Shaping a nanobody against a plasmid stabilization protein

The target is a plasmid stabilization protein from the Chryseobacterium group, possibly just one domain of it. The binding site is mostly helical and mixes charged side chains with hydrophobic ones.

Target sequence: MAFKIIISDEAKADLEHSYLYYKTKVNKKIADNFFKDFKSSLNTISKNPYFKIWFEDFHGKLMKKYPFLIFYTIDKNAGIIVVSRVFHTSKNPEKYP

Starting nanobody: EVQLVESGGGLVQPGGSLRLSCVGSGRTFGKLSTGWYRQAPGQEPEFLARITVIGEPIYADSVKGRFTISRDLAKSTVYLQMDYLKPEDTAVYYCNAGDFLTMIEAWGQGTQVTVSS

Predicted structure:
């Protein structure tokens, strides 16, 4: 059974920040591939969401092609996953949720 | 549906300042990322600044330190404060609001900014 994915406003901002970084620093193709890798990772999470808990109730899934970690929480009763943050793996851990 | 109207463009001398306004309509405007782009004749469109749905600004390197983006949610307005203007800043300035994940996107009609003696 697949969970419904909801993306928080904080995670939307994280994604937009990273997308614009790749688009302006590299090109549109690399930025679009970042988004495709994110969508692919969400599909994996929706099918099997119980990846490692990093802290408190937050699970984390590393993206396959881009060095980003997707943080999310699971509401099993509602069948919902909330994506909380999407951070580059080199970011300061103190900025994690 | 979101509609955007830019204002505040005009003629200004080098070293001067202008504040552009982008007024959005529709109930979803406050839930969209909003930003500014410009296009000079014969050139590619250029990203300048965006303010994310949570109010965090993002600037292009070319304008960092000179341009400031801000918003007033109560007025459904996003501002671009442009300081220390140069002739190279001459362009049509466009407001854009969108949600990258849902492919919602709206553009304004543009406002002319001319920096000349």
């Amino acid at each position: 059974m697949a969970f419904k994915i909801i993306i928080s406003d904080e995670a939307k901002a994280d994604l937009e920040h990273s997308y614009l970084y790749y688009k302006t620093k590299v090109n549109k193709k690399i930025a679009d591939n970042f988004f495709k890798d994110f969508k692919s990772s969400l599909n994996t999470i929706s099918k099997n969401p119980y990846f490692k808990i990093w802290f408190e109730d937050f699970h984390g899934k590393l993206m396959k092609k881009y060095p980003f970690l997707i943080f999310y929480t699971i509401d099993k009763n509602a069948g919902i996953i909330v994506v909380s943050r999407v951070f580059h793996t080199s970011k300061n851990p103190e900025k994690y949720p | 549906e979101v509609q955007l109207v830019e204002s505040g463009g005009g003629l200004v001398q080098p070293g001067g300042s202008l504040r552009l306004s982008c007024v959005g309509s529709g109930r979803t405007f406050g839930k969209l990322s909003t930003g500014w782009y410009r296009q000079a004749p014969g050139q590619e469109p250029e990203f300048l600044a965006r303010i994310t749905v949570i109010g965090e600004p993002i600037y292009a390197d070319s304008v960092k330190g000179r341009f400031t983006i801000s918003r007033d949610l109560a007025k459904s307005t996003v501002y671009l404060q442009m300081d220390y203007l140069k002739p190279e800043d001459t362009a049509v300035y466009y407001c854009n609001a969108g949600d990258f994940l849902t492919m919602i996107e709206a553009w304004g009609q543009g406002t002319q900014v001319t920096v000349s003696s």

Numbering is sequential along each chain, with no antibody scheme. At the start, the nanobody's CDR2 loop lies along the target's helix from D9 to L20, while CDR3 reaches target I7, K12, L15, Y19 and F35.

All structures, and all verdicts on whether binding improves, worsens or holds, are computed rather than measured. Each round makes several changes to the nanobody and compares the result with the reference, the leading design at that point.

What happens with T52->R in CDR2 and F100->M in CDR3?

Prediction: Binding is expected to be far weaker, and the complex cannot be modelled reliably. In the reference, T52 sits against target A13, and F100 against target L15, Y19 and F35. Arginine may be too long for the first spot; methionine stays hydrophobic but is more flexible than the ring it replaces.

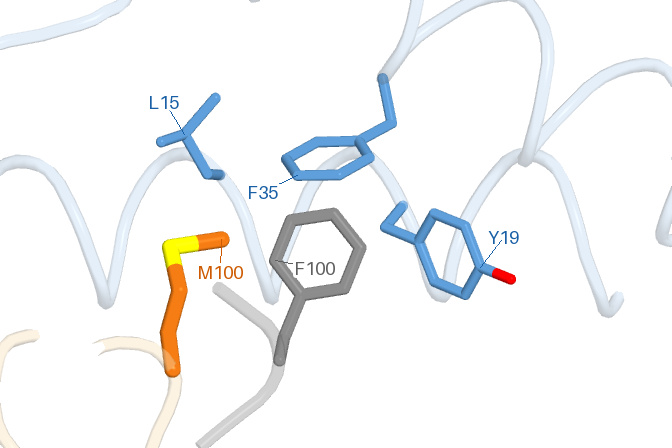
F100->M overlaid on the reference pose near target L15, Y19 and F35, with the old side chain gray, the new one orange and target residues blue. The close-ups each come from a single predicted structure, whose polar contacts are dashed; a bond that most other predictions lack is treated as absent in the text.

How do K31->A, I54->F and L101->M fare?

Prediction: The variant ranks far lower, with no dependable binding position. K31 in CDR1 has no steady contact here, but I54 touches target D9, E10 and A13, and L101 touches target I7, K12 and F35. A ring or a longer chain may fit poorly where those branched side chains sit.

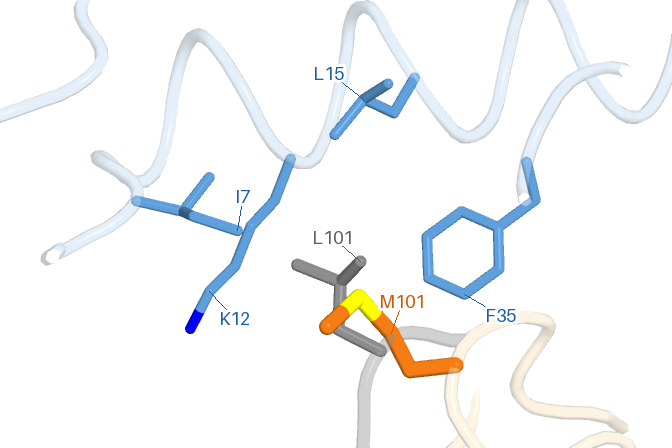
L101->M beside target I7, K12, L15 and F35.

What about I58->S with L101->E?

Prediction: Predicted affinity falls steeply, and the binding arrangement becomes uncertain. Serine offers little to replace I58's contact with target H17 and L20. Glutamate brings a charge toward the nonpolar I7 and F35, which is probably costly despite the nearby target K12.

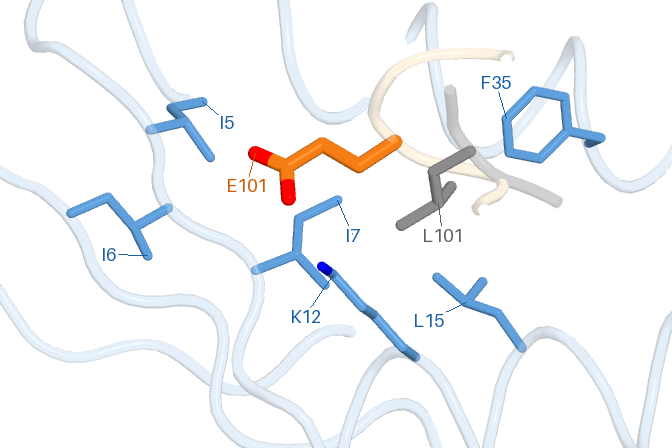
L101->E with target I7, K12, L15 and F35.

And S33->K with I58->V?

Prediction: This pair is predicted to be very harmful, leaving no trustworthy complex. S33 in CDR1 hydrogen-bonds to target E16. Lysine complements that charge but may lack room, since the nanobody's R50 already pairs with E16. Valine also has less reach toward target H17 and L20.

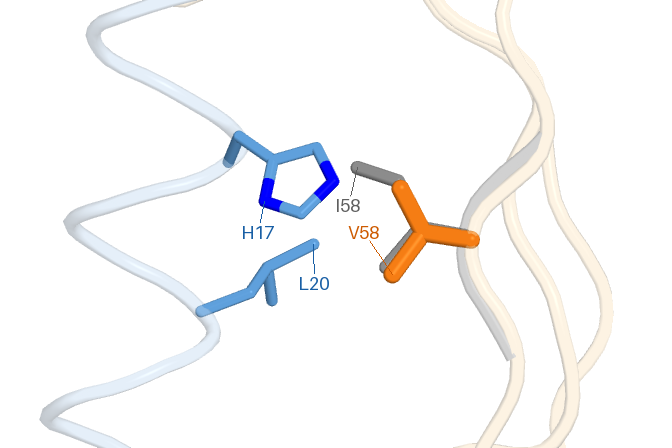
I58->V overlaid on the reference pose by target H17 and L20.

What comes of I58->L and L101->I?

Prediction: The design ranks lower. L58 keeps target H17 but loses L20, while I101 retains target I7, K12 and F35. Both changes merely move a branch point, and the lost hydrophobic contact at position 58 is the likelier cost.

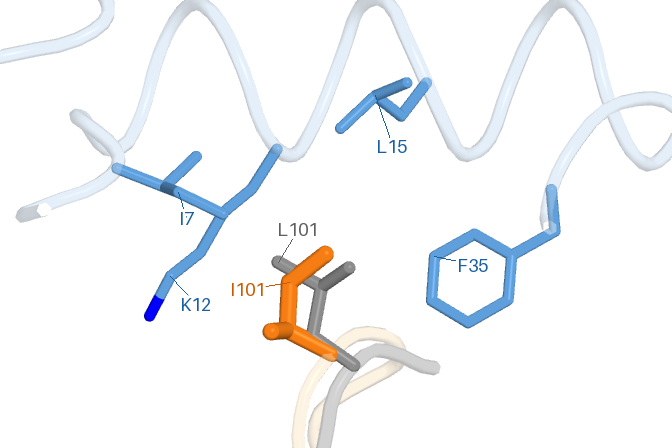
L101->I among target I7, K12, L15 and F35.

How does CDR2 respond to E56->S and I58->Y?

Prediction: Predicted binding is stronger, and both changes enter the reference. E56 only grazed target A13, whereas S56 hydrogen-bonds to target H17. Y58 trades H17 for Y21, keeps L20 and hydrogen-bonds to target T24, which the nanobody's framework F47 now touches too. Tyrosine seems to suit this stretch of helix, offering a ring for the nonpolar surface and a hydroxyl for the threonine, though the two changes share the credit.

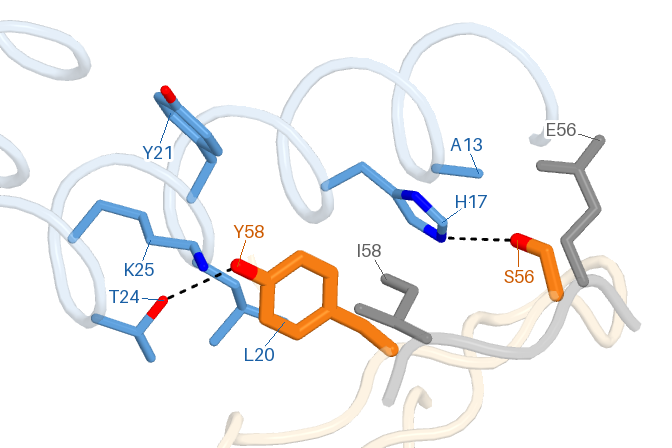
I58->Y and E56->S along target A13, H17, L20, Y21 and T24.

What follows from S33->Y and L101->T?

Prediction: The ranking drops sharply, and no reliable complex emerges. Tyrosine may crowd the spot where the small S33 bonds to target E16. Threonine gives target I7 and F35 less nonpolar surface than leucine does.

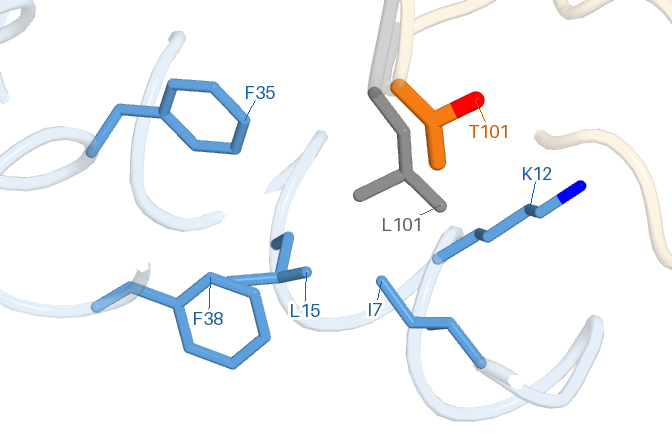
L101->T near target I7, K12, L15, F35 and F38.

What is the effect of P57->R, Y58->D, F100->R and L101->P?

Prediction: Together they are predicted to be severely harmful, and the nanobody's placement is unresolved. P57 only brushes target H17, but the other three hold substantial contacts. Charges replace the rings facing target L20 and Y21 and target L15, Y19 and F35, while proline may distort CDR3.

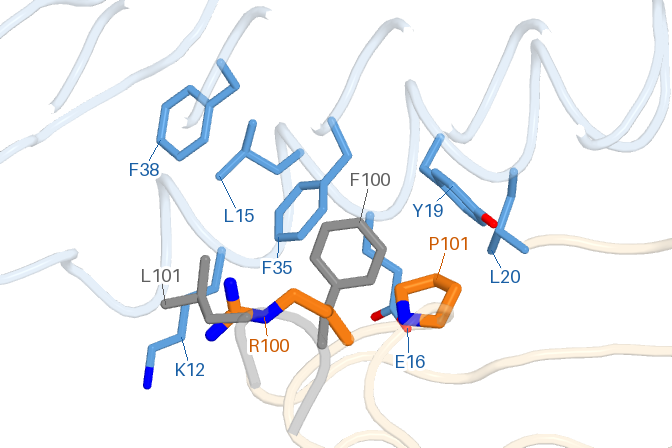
F100->R and L101->P overlaid on the reference pose near target K12, L15, Y19 and F35.

Where do G30->R, T52->S and L101->I lead?

Prediction: Predicted affinity rises, and all three are carried forward. Position 30 has no steady contact before or after, S52 keeps target A13, and I101 keeps target I7 and K12 but loses F35. Y58 picks up target H17 as S56 loses its bond there. These contacts do not clearly explain the gain.

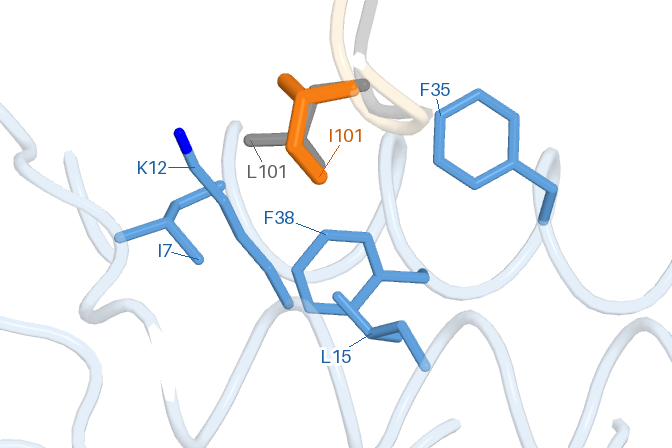
L101->I facing target I7, K12, L15, F35 and F38.

How do R50->K, S52->I, F100->W and I101->Y compare?

Prediction: They rank far lower, without a credible binding arrangement. R50 forms a salt bridge with target E16 and rests against L20; lysine keeps the charge but has different reach and bonding geometry. The other changes add bulk against target A13 and the hydrophobic patch around I7, L15 and F35, possibly more than fits.

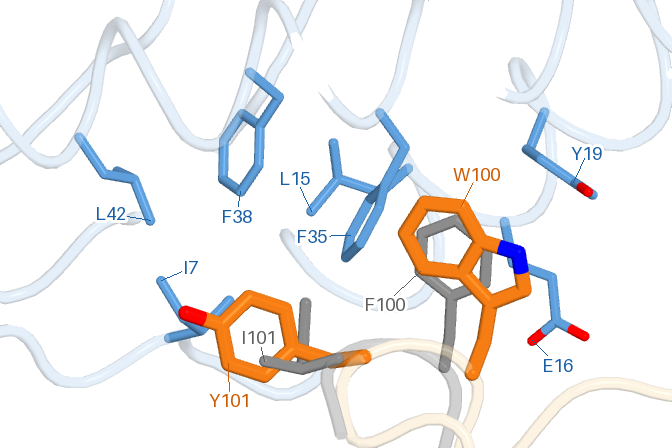
I101->Y and F100->W with target I7, L15, Y19, F35 and F38.

What results from I54->N, Y58->F, F100->N and I101->Y?

Prediction: Predicted binding is much weaker, and the complex is in doubt. Phenylalanine lacks the hydroxyl that bonds to target T24. The asparagines replace nonpolar contacts with target D9 and A13 and with L15, Y19 and F35, while tyrosine adds bulk near I7. No single cause can be picked out.

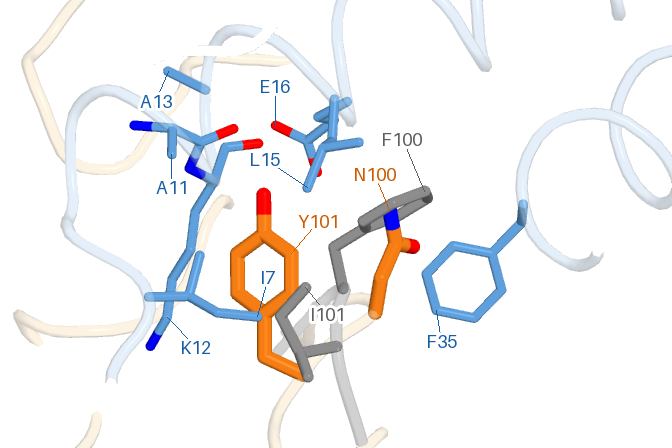
I101->Y and F100->N overlaid on the reference pose near target I7, K12, L15 and F35.

And Y58->Q, D99->N, F100->P and I101->L?

Prediction: The set is predicted to be very harmful and yields no dependable model. D99 only skims target K12, and leucine has served at 101 before. The likelier costs are losing the ring against target H17, L20 and Y21, and putting a short, rigid proline opposite L15, Y19 and F35.

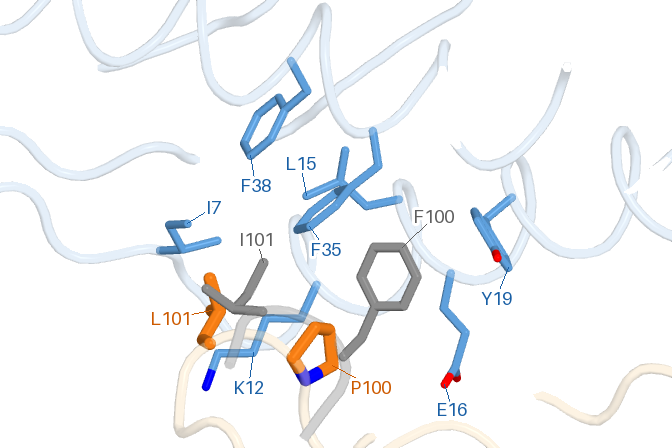
I101->L and F100->P overlaid on the reference pose by target I7, L15, Y19 and F35.

What do F100->Y and I101->E do to CDR3?

Prediction: Predicted affinity plunges, and the binding position is again uncertain. A hydroxyl joins the ring facing target L15, Y19 and F35, and a charge replaces the isoleucine against target I7 and K12. Burying polar groups in this largely nonpolar patch is a plausible penalty.

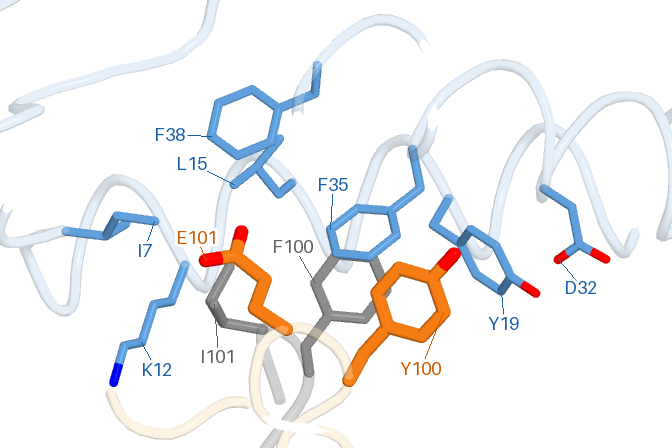
F100->Y and I101->E overlaid on the reference pose near target I7, K12, L15, Y19 and F35.

How does the design take K31->T and R50->Y?

Prediction: It ranks far lower. In the current reference, K31 forms a salt bridge with target D9, and T31 has no steady contact. Y50 still touches target E16 and L20, but a hydrogen bond replaces the salt bridge to E16. F47 also loses target T24, and Y58 loses Y21. Giving up both charge pairs on this acidic helix probably explains much of the drop.

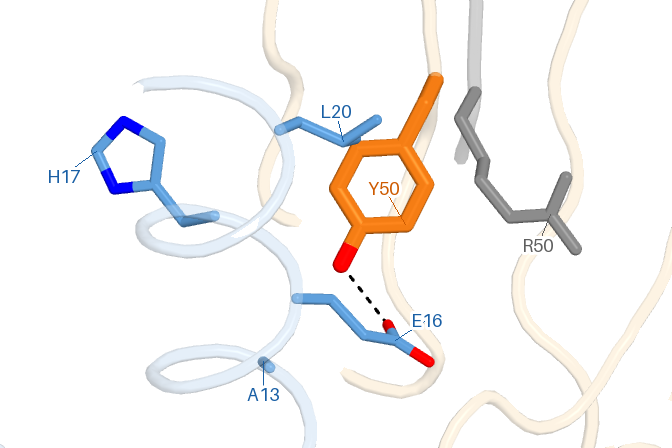
R50->Y beside target A13, E16, H17 and L20.

What about I54->V, M103->G and E105->D?

Prediction: They are predicted to be harmless but no real gain, so the reference stands. V54 keeps target D9 and loses A13. Glycine removes M103's faint touch on target F35, which I101 now reaches, and position 105 has no steady contact either way. The trimmed contacts appear dispensable.

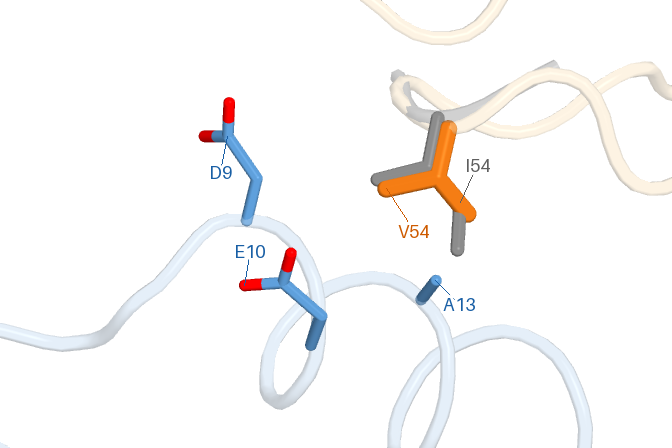
I54->V near target D9, E10 and A13.

What happens with I54->V, F100->L, T102->S and M103->G?

Prediction: Predicted binding is stronger, and all four join the reference. V54 touches only target D9, and S102 and G103 make no steady contact. L100 retains target L15, Y19 and F35, while I101 gains L15 and F35 and releases K12. The smaller leucine may let its neighbour settle into the hydrophobic patch. The previous round shared the changes at 54 and 103, which points toward F100->L or T102->S without isolating either.

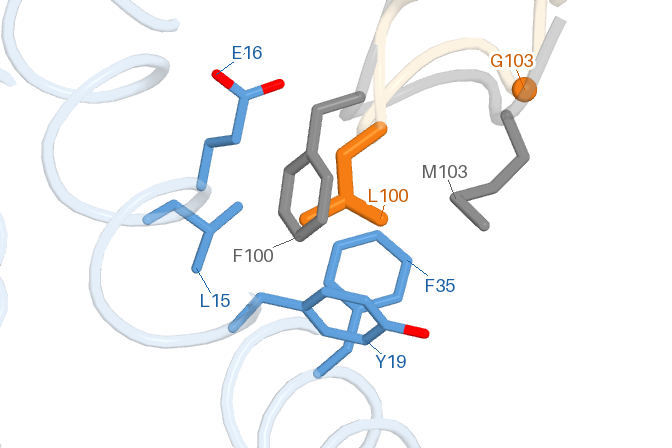
F100->L and M103->G with target L15, E16, Y19 and F35.

How do T34->I, S52->T, V54->I and Y58->I fare?

Prediction: Predicted affinity falls. Position 34 has no steady contact either way, T52 keeps target A13, and I54 adds target E10 and A13. I58 touches target E16, H17 and L20 but gives up Y21 and the hydrogen bond to T24, while I101 swaps L15 for K12. Together with the earlier gain when Y58 arrived, this suggests the tyrosine matters.

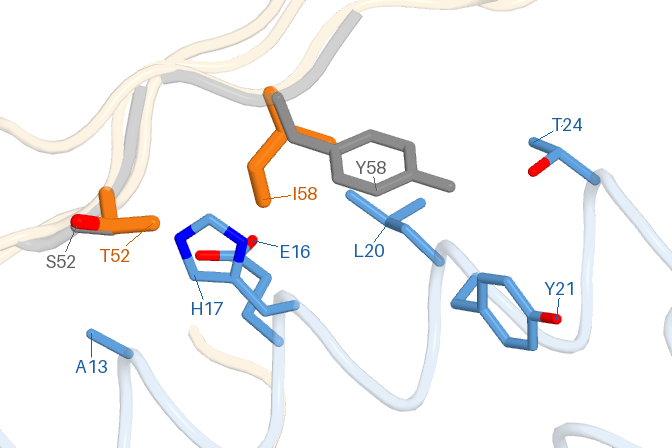
Y58->I and S52->T along target A13, H17, L20, Y21 and T24.

What comes of S33->F, S52->D and V53->L?

Prediction: The variant ranks far lower. F33 touches target K12, A13 and E16 but cannot make serine's hydrogen bond. D52 keeps A13 while bringing negative charge to an acidic helix, and L53 adds K12 to its D9 contact. Elsewhere F47 loses target T24, Y58 loses Y21 and I101 loses L15, as though the extra bulk shifts the whole nanobody.

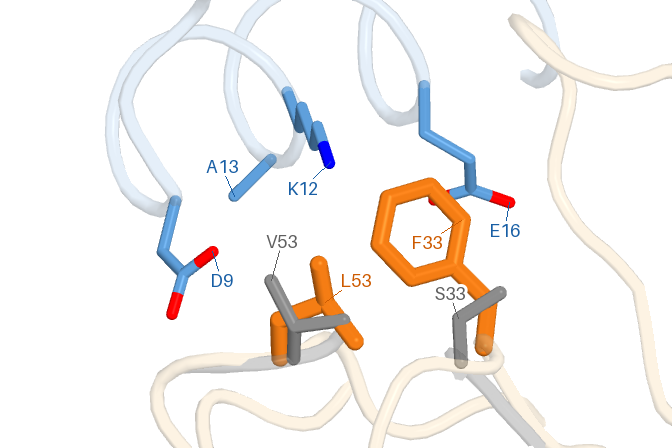
S33->F and V53->L near target D9, K12, A13 and E16.

What is the effect of K31->P, V54->I, Y58->L and L100->Q?

Prediction: Binding is expected to be far weaker, with no reliable complex. Proline cannot form the salt bridge to target D9, leucine cannot hydrogen-bond to T24, and glutamine puts a polar amide against L15, Y19 and F35. Isoleucine has been tolerated at 54, making it the least likely cause.

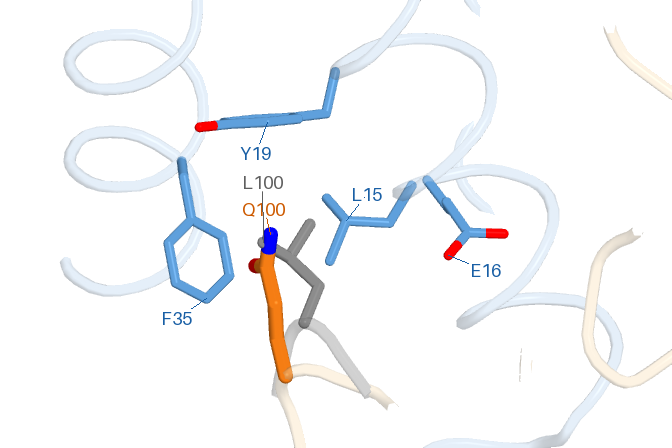
L100->Q overlaid on the reference pose by target L15, E16, Y19 and F35.

The best design overall comes from round 16 and carries G30->R, T52->S, I54->V, E56->S, I58->Y, F100->L, L101->I, T102->S and M103->G. It ranks far higher than the start, and its interface is modelled with confidence.

Final nanobody: EVQLVESGGGLVQPGGSLRLSCVGSGRTFRKLSTGWYRQAPGQEPEFLARISVVGSPYYADSVKGRFTISRDLAKSTVYLQMDYLKPEDTAVYYCNAGDLISGIEAWGQGTQVTVSS

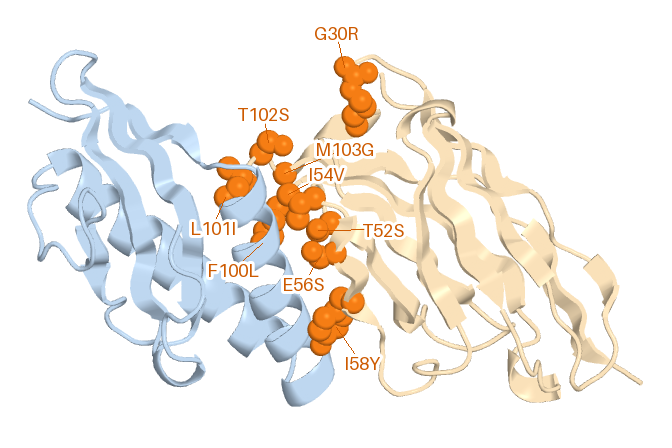
The final complex, with the target pale blue, the nanobody pale orange and side chains that differ from the start as orange spheres.

What does this target want from a binder?

The predictions favor complementary charges along its helix: nanobody K31 against target D9, R50 against E16 and framework D61 against K25. They favor small side chains close to that helix, with S33 bonding to E16, serine or threonine at 52 beside A13, and valines at 53 and 54 against D9. Farther along, they favor tyrosine at 58, covering target H17, L20 and Y21 and bonding to T24, with framework F47 also against L20 and T24. In CDR3, they favor branched hydrophobic residues, L100 and I101, for the patch formed by target I7, L15, Y19 and F35.

Since the changes always come in groups, the cautions are inferences. The predictions argue against bulky or charged residues at 33 and 52, against replacing R50 or Y58, and against polar, charged or oversized side chains or proline at 100 and 101.